The target is a transposase, or possibly one domain of it: MWSEPYLETCCRSALHRLMLSGAAGRPPGMKDQPCLERLERMGLASQDTNGRYHPTPQGAARHESEILSPS

The starting binder is an antibody Fv, numbered sequentially along each chain: VH: EVQLVQSGAEVKKPGSSVKVSCKASGGSIRTALISWVRQAPGQGLEWMGGYYHFLDEENYAQKFQGRVTITADESTSTAYMELSSLRSEDTAVYYCARRTPVPIYSRNYKIKWKNYWGQGTLVTVSS VL: DIQMTQSPSSLSASVGDRVTITCRASQSIYYALNWYQQKPGKAPKLLIYDASNLQSGVPSRFSGSGSGTDFTLTISSLQPEDFATYYCQQKYGEIRTFGQGTKLEIK

Structure prediction before any mutation:
């Protein structure tokens, strides 16, 4: 049974891009900022004191299950 | 084990186009970042562009915007780079590269990449 | 596009020497910088990612440091196989830019 909602296309794209950014994270003000903000509201991303976005542990787990190894 | 095999050397005239292929021998390109990098004889590396296959998103260096197109075919695991309006200064070895993220759970969202490079394709542009 | 300036353009050194190569970005790129090694006739090899992280299989004599605009690659004790050309590459957003390269030659 599907107990979690699927991510919208914008959020999936932003999450994949976020995971590929490494330790540096994603800068603010890029085209994907609204999706990064949505990911943050979902607990899948967080913003550091310099305004850059990073994945949370939940975001990394979601990335693997939905993007790297979807079944 | 993934190997990237590029198409053979080409000799082109100024004003024409070239399309270089880069075929992976295994593995999916679905979540990969595909990049094209060139190197003129005796010169440094020059990033041309990148393509996120999963996202169907392409990004090009300003210098090449409008002349380069990067595409891929998932069914054949093959990436392509097409460069148009060729000039003599486009003579270079063209490399494809692929990066695939691999998460490492013991380190929470720390990503390890598998990185692969093609053997290079010499493109010579001469009158 | 973000400009990357490497220094020096070339360097002569002896086996066992400590070598330092620097890279400066035209704007802050935080930690978004890779270091590559290239030997003649070969594709580049990733050494350091995200400014300071050693790629798997790269000897521990290689290290990277810096953030913002100024970055350094250090080889603590030069070995014969380290004579090559070294490139930094910024990856701040979607566009990548290489430095012009630093050729490391045997003295």
């Amino acid at each position: 049974m599907w107990s979690e909602p699927y991510l919208e296309t914008c959020c999936r794209s932003a999450l994949h891009r976020l995971m590929l950014s490494g330790a540096a994270g994603r800068p603010p003000g890029m085209k994907d900022q609204p999706c990064l903000e949505r990911l943050e509201r979902m607990g899948l991303a967080s913003q550091d004191t310099n305004g850059r976005y990073h994945p949370t542990p939940q975001g990394a787990a979601r990335h693997e299950s939905e993007i790297l190894s979807p079944s | 084990e993934v190997q990237l095999v590029q198409s053979g050397a080409e000799v082109k005239k100024p004003g024409s186009s070239v399309k270089v292929s880069c075929k992976a021998s295994g593995g999916s390109i679905r979540t990969a970042l595909i990049s094209w990098v060139r190197q003129a004889p005796g010169q440094g590396l020059e990033w041309m562009g990148g393509y996120y296959h999963f996202l169907d998103e392409e990004n090009y260096a300003q210098k090449f915007q409008g002349r380069v197109t990067i595409t891929a075919d998932e069914s054949t695991s093959t990436a392509y780079m097409e460069l148009s309006s060729l000039r003599s200064e486009d003579t270079a070895v063209y490399y494809c590269a692929r990066r695939t993220p691999v998460p490492i759970y013991s380190r929470n969202y720390k990503i390890k990449w598998k990185n692969y490079w093609g053997q290079g394709t010499l493109v010579t542009v001469s009158s | 596009d973000i400009q990357m300036t490497q220094s020096p353009s070339s360097l002569s050194a002896s086996v066992g020497d400590r070598v330092t190569i620097t890279c400066r970005a035209s704007q802050s790129i935080y930690y978004a910088l890779n270091w590559y090694q290239q030997k003649p006739g070969k594709a580049p090899k990733l050494l350091i990612y995200d400014a300071s992280n050693l790629q798997s299989g790269v000897p521990s004599r290689f290290s990277g440091s810096g953030s913002g605009t100024d970055f350094t690659l250090t080889i603590s004790s030069l070995q014969p196989e380290d004579f090559a050309t070294y490139y930094c590459q910024q990856k701040y957003g979607e566009i990548r830019t290489f430095g012009q390269g630093t050729k490391l030659e045997i003295k």

All structures and effects on binding described here come from computation, and none has been measured.

## Mutant 1

Heavy-chain Y105S + light-chain Y30M is predicted to impair binding relative to the starting design, our first reference. Heavy-chain Y105 has no lasting contact, but light-chain Y30 hydrogen-bonds to target D48 and lies against R52. Methionine cannot supply that hydroxyl, a plausible cost, although the mutant's pose is too uncertain to confirm it.

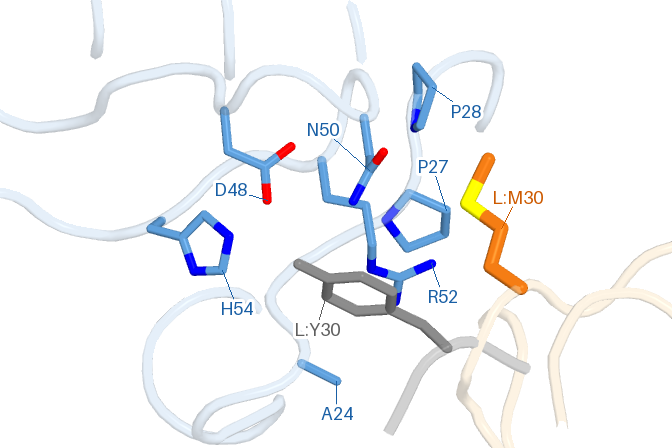
Light-chain Y30M near target D48 and R52, with the old side chain gray, the new one orange and target residues blue. Throughout, dashed lines are the polar contacts of just the one model drawn; only those that persist from model to model count as bonds in the text.

## Mutant 2

Heavy-chain P103E + light-chain D50E ranks lower. In the reference, the proline meets target E64 and L68, while the aspartate hydrogen-bonds to the backbone of target A23. No reliable pose emerges, but a glutamate near E64 could be repelled, and the longer light-chain acid might overshoot its partner.

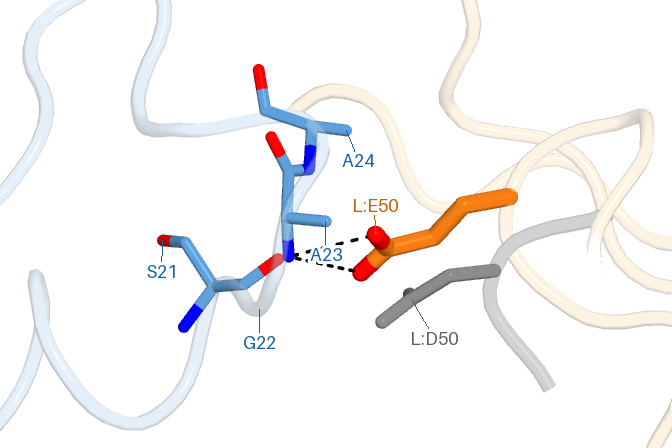
Light-chain D50E beside target G22, A23 and A24.

## Mutant 3

Light-chain Y31A + E94Y is computed to be unfavorable. Y31 only grazes target A24, whereas E94 touches target R17 and forms a salt bridge with R26. Tyrosine lacks the charge for that bridge, which may explain the result, though the new contacts are unresolved.

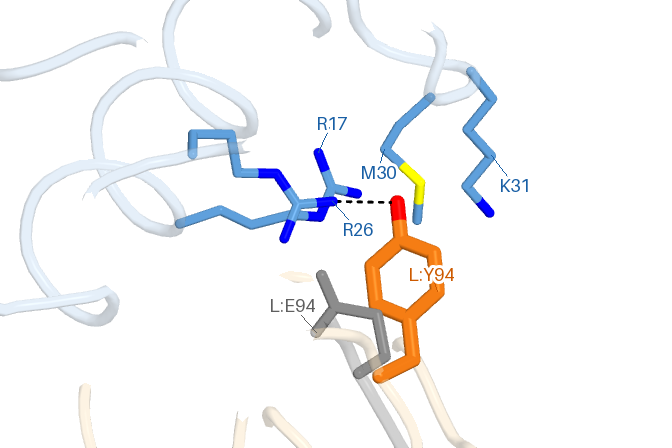
Light-chain E94Y near target R17 and R26.

## Mutant 4

With heavy-chain T31R + light-chain Y92I, the model finds binding far less likely. The small threonine nestles among target H16, I67 and L68, its backbone hydrogen-bonding to H16, and the tyrosine covers target P27 and R52. Arginine may crowd the first site and isoleucine underfill the second, but the model cannot place this mutant reliably.

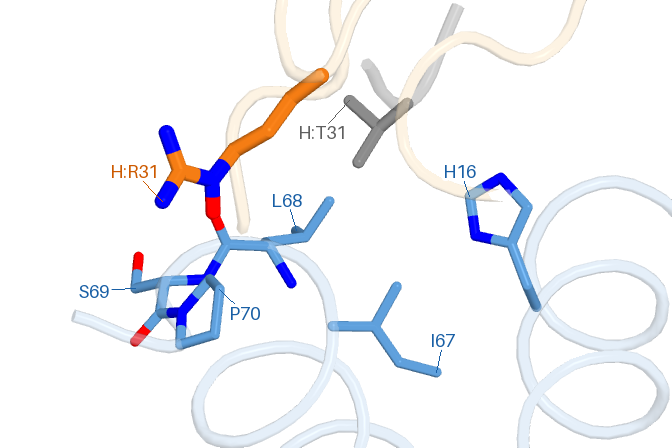
Heavy-chain T31R among target H16, I67 and L68.

## Mutant 5

Heavy-chain E57P + Y105H is expected to be a weaker binder. Its pose is uncertain, but proline cannot keep the salt bridge from E57 to target R17, and it may distort CDR-H2. Y105 has no persistent contact to lose.

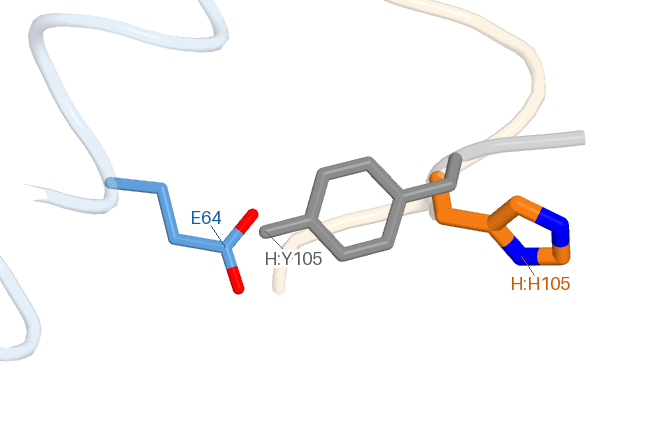
Heavy-chain Y105H with target E64.

## Mutant 6

Heavy-chain Y52T + Y109F is predicted to improve binding greatly and becomes the reference. F109 keeps the tyrosine's contacts with target P55, T56 and P57 and adds A60, suggesting that this largely nonpolar patch suits a ring without a hydroxyl. Where Y52 leaned on target L20, threonine only brushes it and H16. Heavy-chain F54, P101 and P103 also gain target R12, M19 and A60, respectively. The smaller residue may let the loops settle, but the credit belongs to the pair.

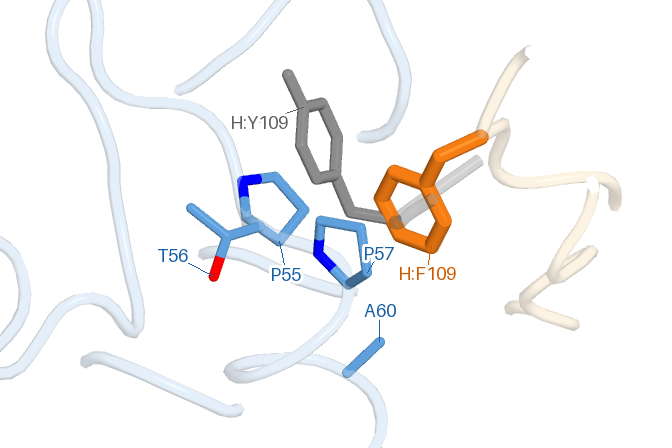
Heavy-chain Y109F by target P55, T56, P57 and A60, with the old binder laid onto the new pose.

## Mutant 7

Heavy-chain T31V + L55F ranks below the new reference. Valine preserves the contacts with target H16 and L68, including the hydrogen bond, which uses the binder's backbone. F55 keeps target S13 and H16 and adds R12 and I67, but heavy-chain F54 loses R12 and H16. The adjacent rings may compete for one surface.

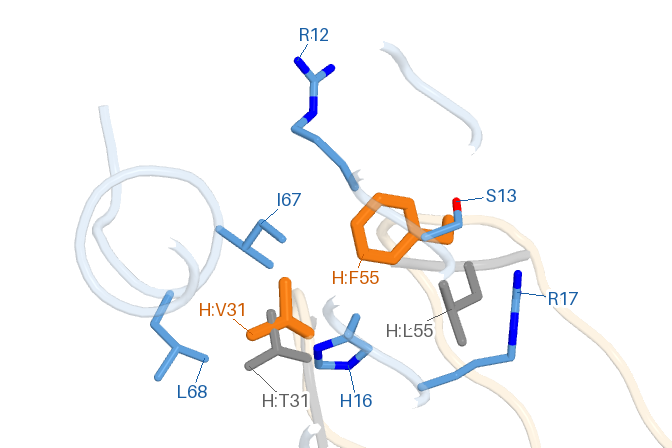
Heavy-chain L55F + T31V near target R12, S13, H16, I67 and L68.

## Mutant 8

Heavy-chain T31V + light-chain G93S leaves predicted binding about the same. Valine, similar in shape to threonine, again holds target H16 and L68, so the hydroxyl seems dispensable. Neither glycine nor serine engages the target steadily. Elsewhere, heavy-chain Y105 gains target A61 while contacts with G22, A24 and P27 fade. The reference stays.

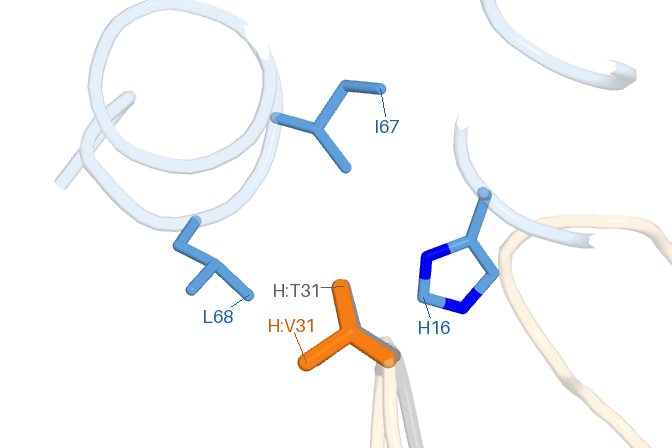
Heavy-chain T31V beside target H16, I67 and L68.

## Mutant 9

Heavy-chain F109H + light-chain E94R is computed to be strongly unfavorable. There is no trustworthy pose, though chemistry makes both changes suspect. Histidine brings polarity to the patch around target P57, and arginine replaces the acidic partner of target R26 with a like charge.

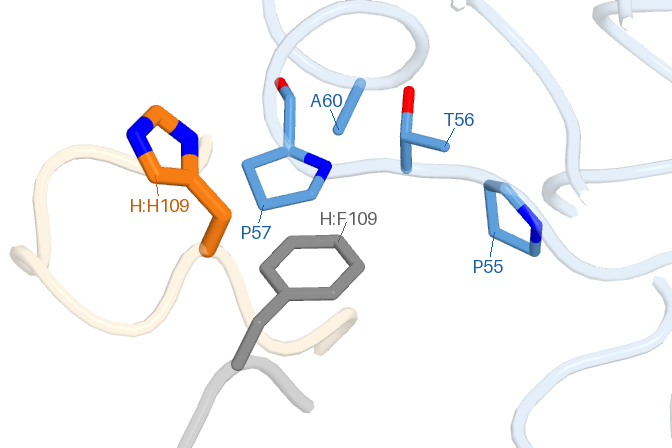
Heavy-chain F109H by target P55, T56, P57 and A60, with the mutant laid onto the reference pose.

## Mutant 10

Heavy-chain R99L + W113F ranks far higher and takes over as the reference. R99 had no stable contact, while leucine lightly touches target L20. Phenylalanine keeps the tryptophan's contacts with target L20 and G22. Light-chain K91 gains a hydrogen bond to the backbone of target S21, and light-chain Y30 bonds to D48 and touches A24. Less charge and bulk near L20 may allow a closer fit, though neither change is tested alone.

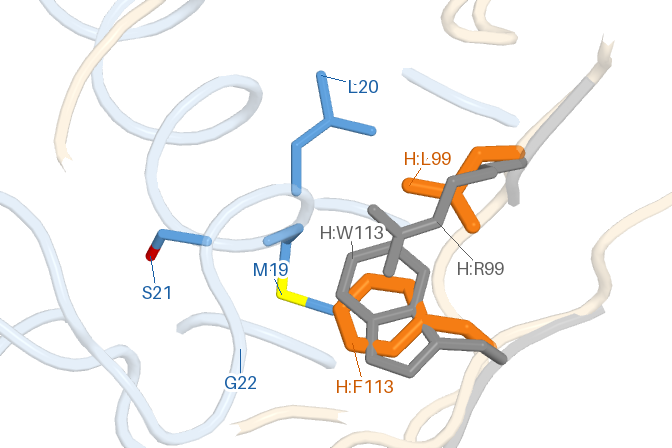
Heavy-chain W113F + R99L around target M19, L20, S21 and G22.

## Mutant 11

Heavy-chain P103L + light-chain Y92V is less likely to bind, by the model. Leucine retains the proline's contact with target A60 but loses M19, and heavy-chain Y105 leaves target P57 and A60, perhaps because proline was shaping CDR-H3. Valine scarcely reaches target P27 and R52, which the tyrosine covered.

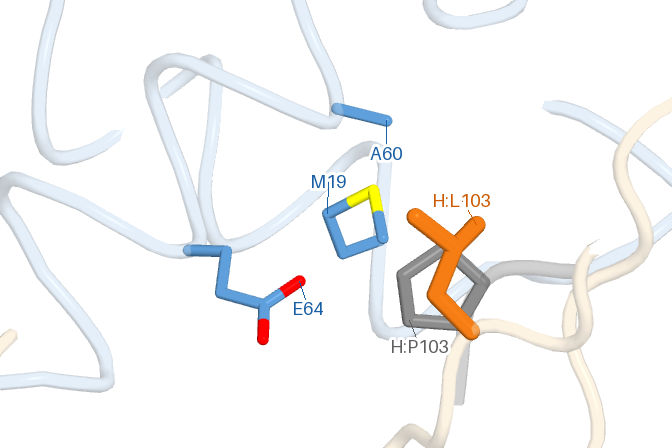
Heavy-chain P103L near target M19, A60 and E64.

## Mutant 12

Heavy-chain L55F + V102T ranks level with the reference and is not kept. Position 102 makes no regular contact with either side chain. F55 again adds target R12 and I67, but heavy-chain T31 and F54 lose their packing against target H16, so the ring appears to redistribute contact.

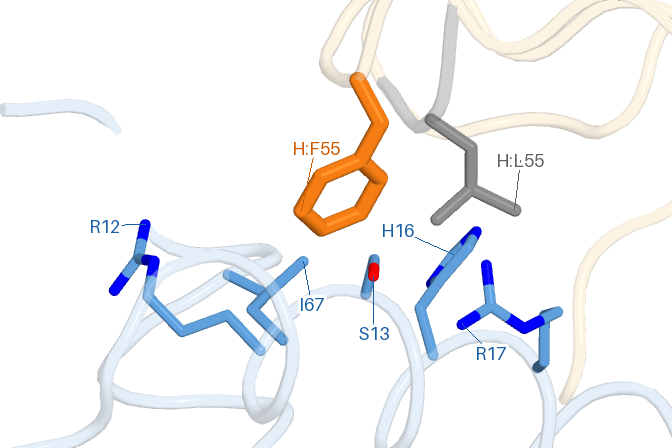
Heavy-chain L55F near target R12, S13, H16 and I67.

## Mutant 13

A much weaker binder is expected from heavy-chain F109D + light-chain Y30P. Of the patch F109 covered, aspartate only skims target P57. Proline keeps target R52 but gives up A24, N50 and the hydrogen bond to D48. Both replacements seem too short to do the rings' work.

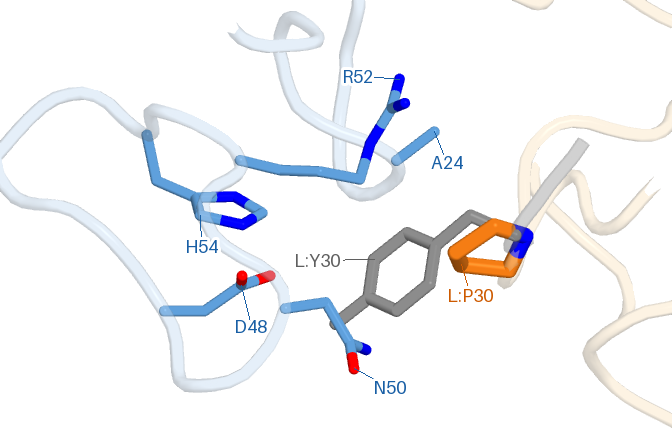
Light-chain Y30P near target A24, D48, N50 and R52.

## Mutant 14

Heavy-chain L55F + light-chain I29V is computed to be roughly neutral, leaving the reference in place. Light-chain position 29 stays out of steady contact. F55 repeats its trade, reaching target R12 and I67 as heavy-chain T31 and F54 lose packing with target H16.

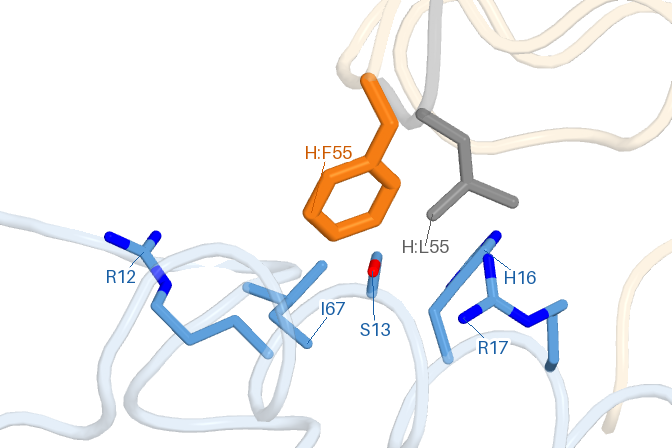
Heavy-chain L55F with target R12, S13, H16, R17 and I67.

## Mutant 15

Heavy-chain F54S + L55N is predicted to impair binding. The original pair covers target R12, S13, H16 and I67, whereas serine just grazes T9 and S13 and asparagine finds no lasting partner. The pose shifts, heavy-chain T31 loses its hold on target H16 and L68, and heavy-chain R30 approaches the like-charged target R12. Hydrophobic bulk here probably anchors CDR-H2.

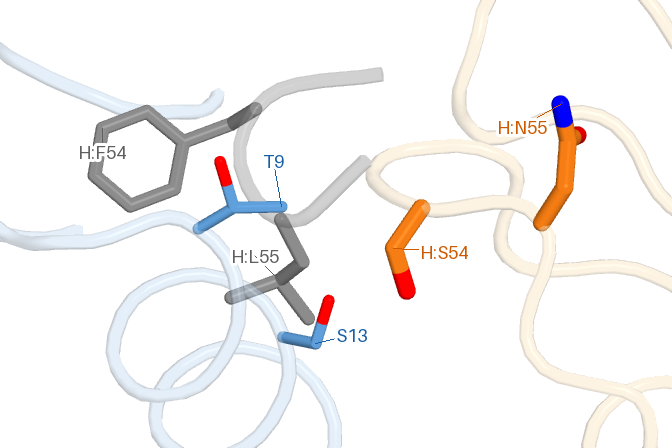
Heavy-chain F54S + L55N near target T9 and S13, with the old binder laid onto the new pose.

## Mutant 16

Heavy-chain F109R + light-chain Y30F ranks far lower. Arginine keeps none of the phenylalanine's contacts around target P57, consistent with that patch disfavoring charge. Light-chain F30 still meets target N50 and R52 but loses A24 and, lacking a hydroxyl, the hydrogen bond to D48. The two costs cannot be separated.

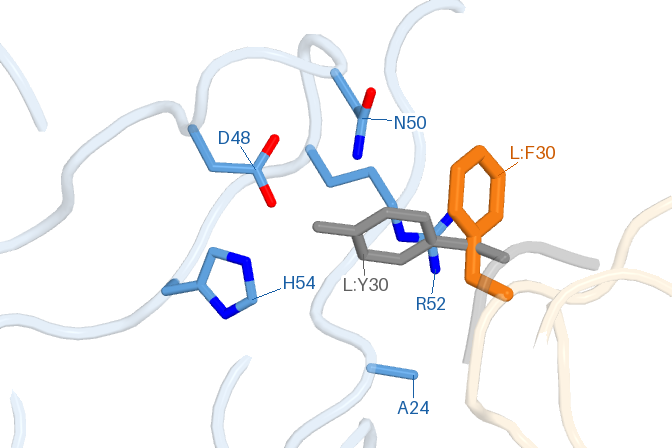
Light-chain Y30F near target A24, D48, N50 and R52.

## What the predictions favor

The best design is mutant 10, carrying heavy-chain Y52T + R99L + Y109F + W113F. It ranks far above the start, and its modelled interface is confident.

Its sequence is: VH: EVQLVQSGAEVKKPGSSVKVSCKASGGSIRTALISWVRQAPGQGLEWMGGYTHFLDEENYAQKFQGRVTITADESTSTAYMELSSLRSEDTAVYYCARLTPVPIYSRNFKIKFKNYWGQGTLVTVSS VL: DIQMTQSPSSLSASVGDRVTITCRASQSIYYALNWYQQKPGKAPKLLIYDASNLQSGVPSRFSGSGSGTDFTLTISSLQPEDFATYYCQQKYGEIRTFGQGTKLEIK

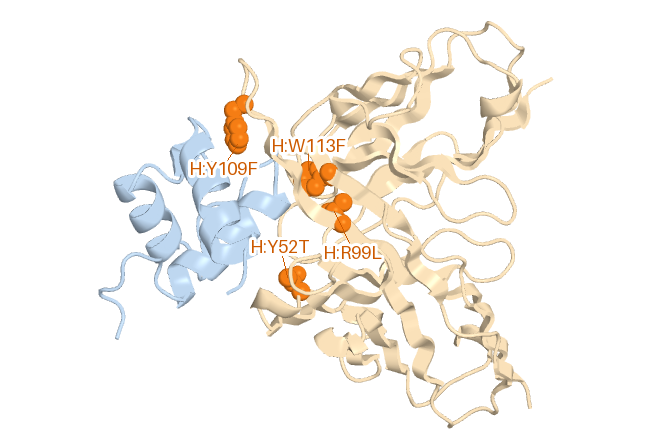
The final complex, with the target pale blue, the binder pale orange and side chains that differ from the start as orange spheres.

The predictions favor a hydrophobic center. On the heavy chain, L33, P101, P103, I111 and F113 cover target M19, L20 and G22, helped, it seems, by modest, uncharged side chains at 52 and 99. Heavy-chain 109 suits phenylalanine against target P55, T56, P57 and A60. Around target H16, the model prefers a small branched residue at heavy-chain 31 and hydrophobic ones at 54 and 55, with no evident benefit from enlarging L55.

Around that center, the favored designs keep heavy-chain E57 and light-chain E94 paired with target R17 and R26. On the light chain, they retain Y30 for its hydrogen bond to target D48, Y92 over P27 and R52, and D50 and K91 for the target backbone at A23 and S21.

The predictions argue against histidine or charge at heavy-chain 109, arginine at heavy-chain 31, small polar residues at heavy-chain 54 and 55, and replacing heavy-chain P103, either salt-bridging glutamate or light-chain Y30 and Y92. Because every mutant pairs two changes, each single-position preference remains an inference.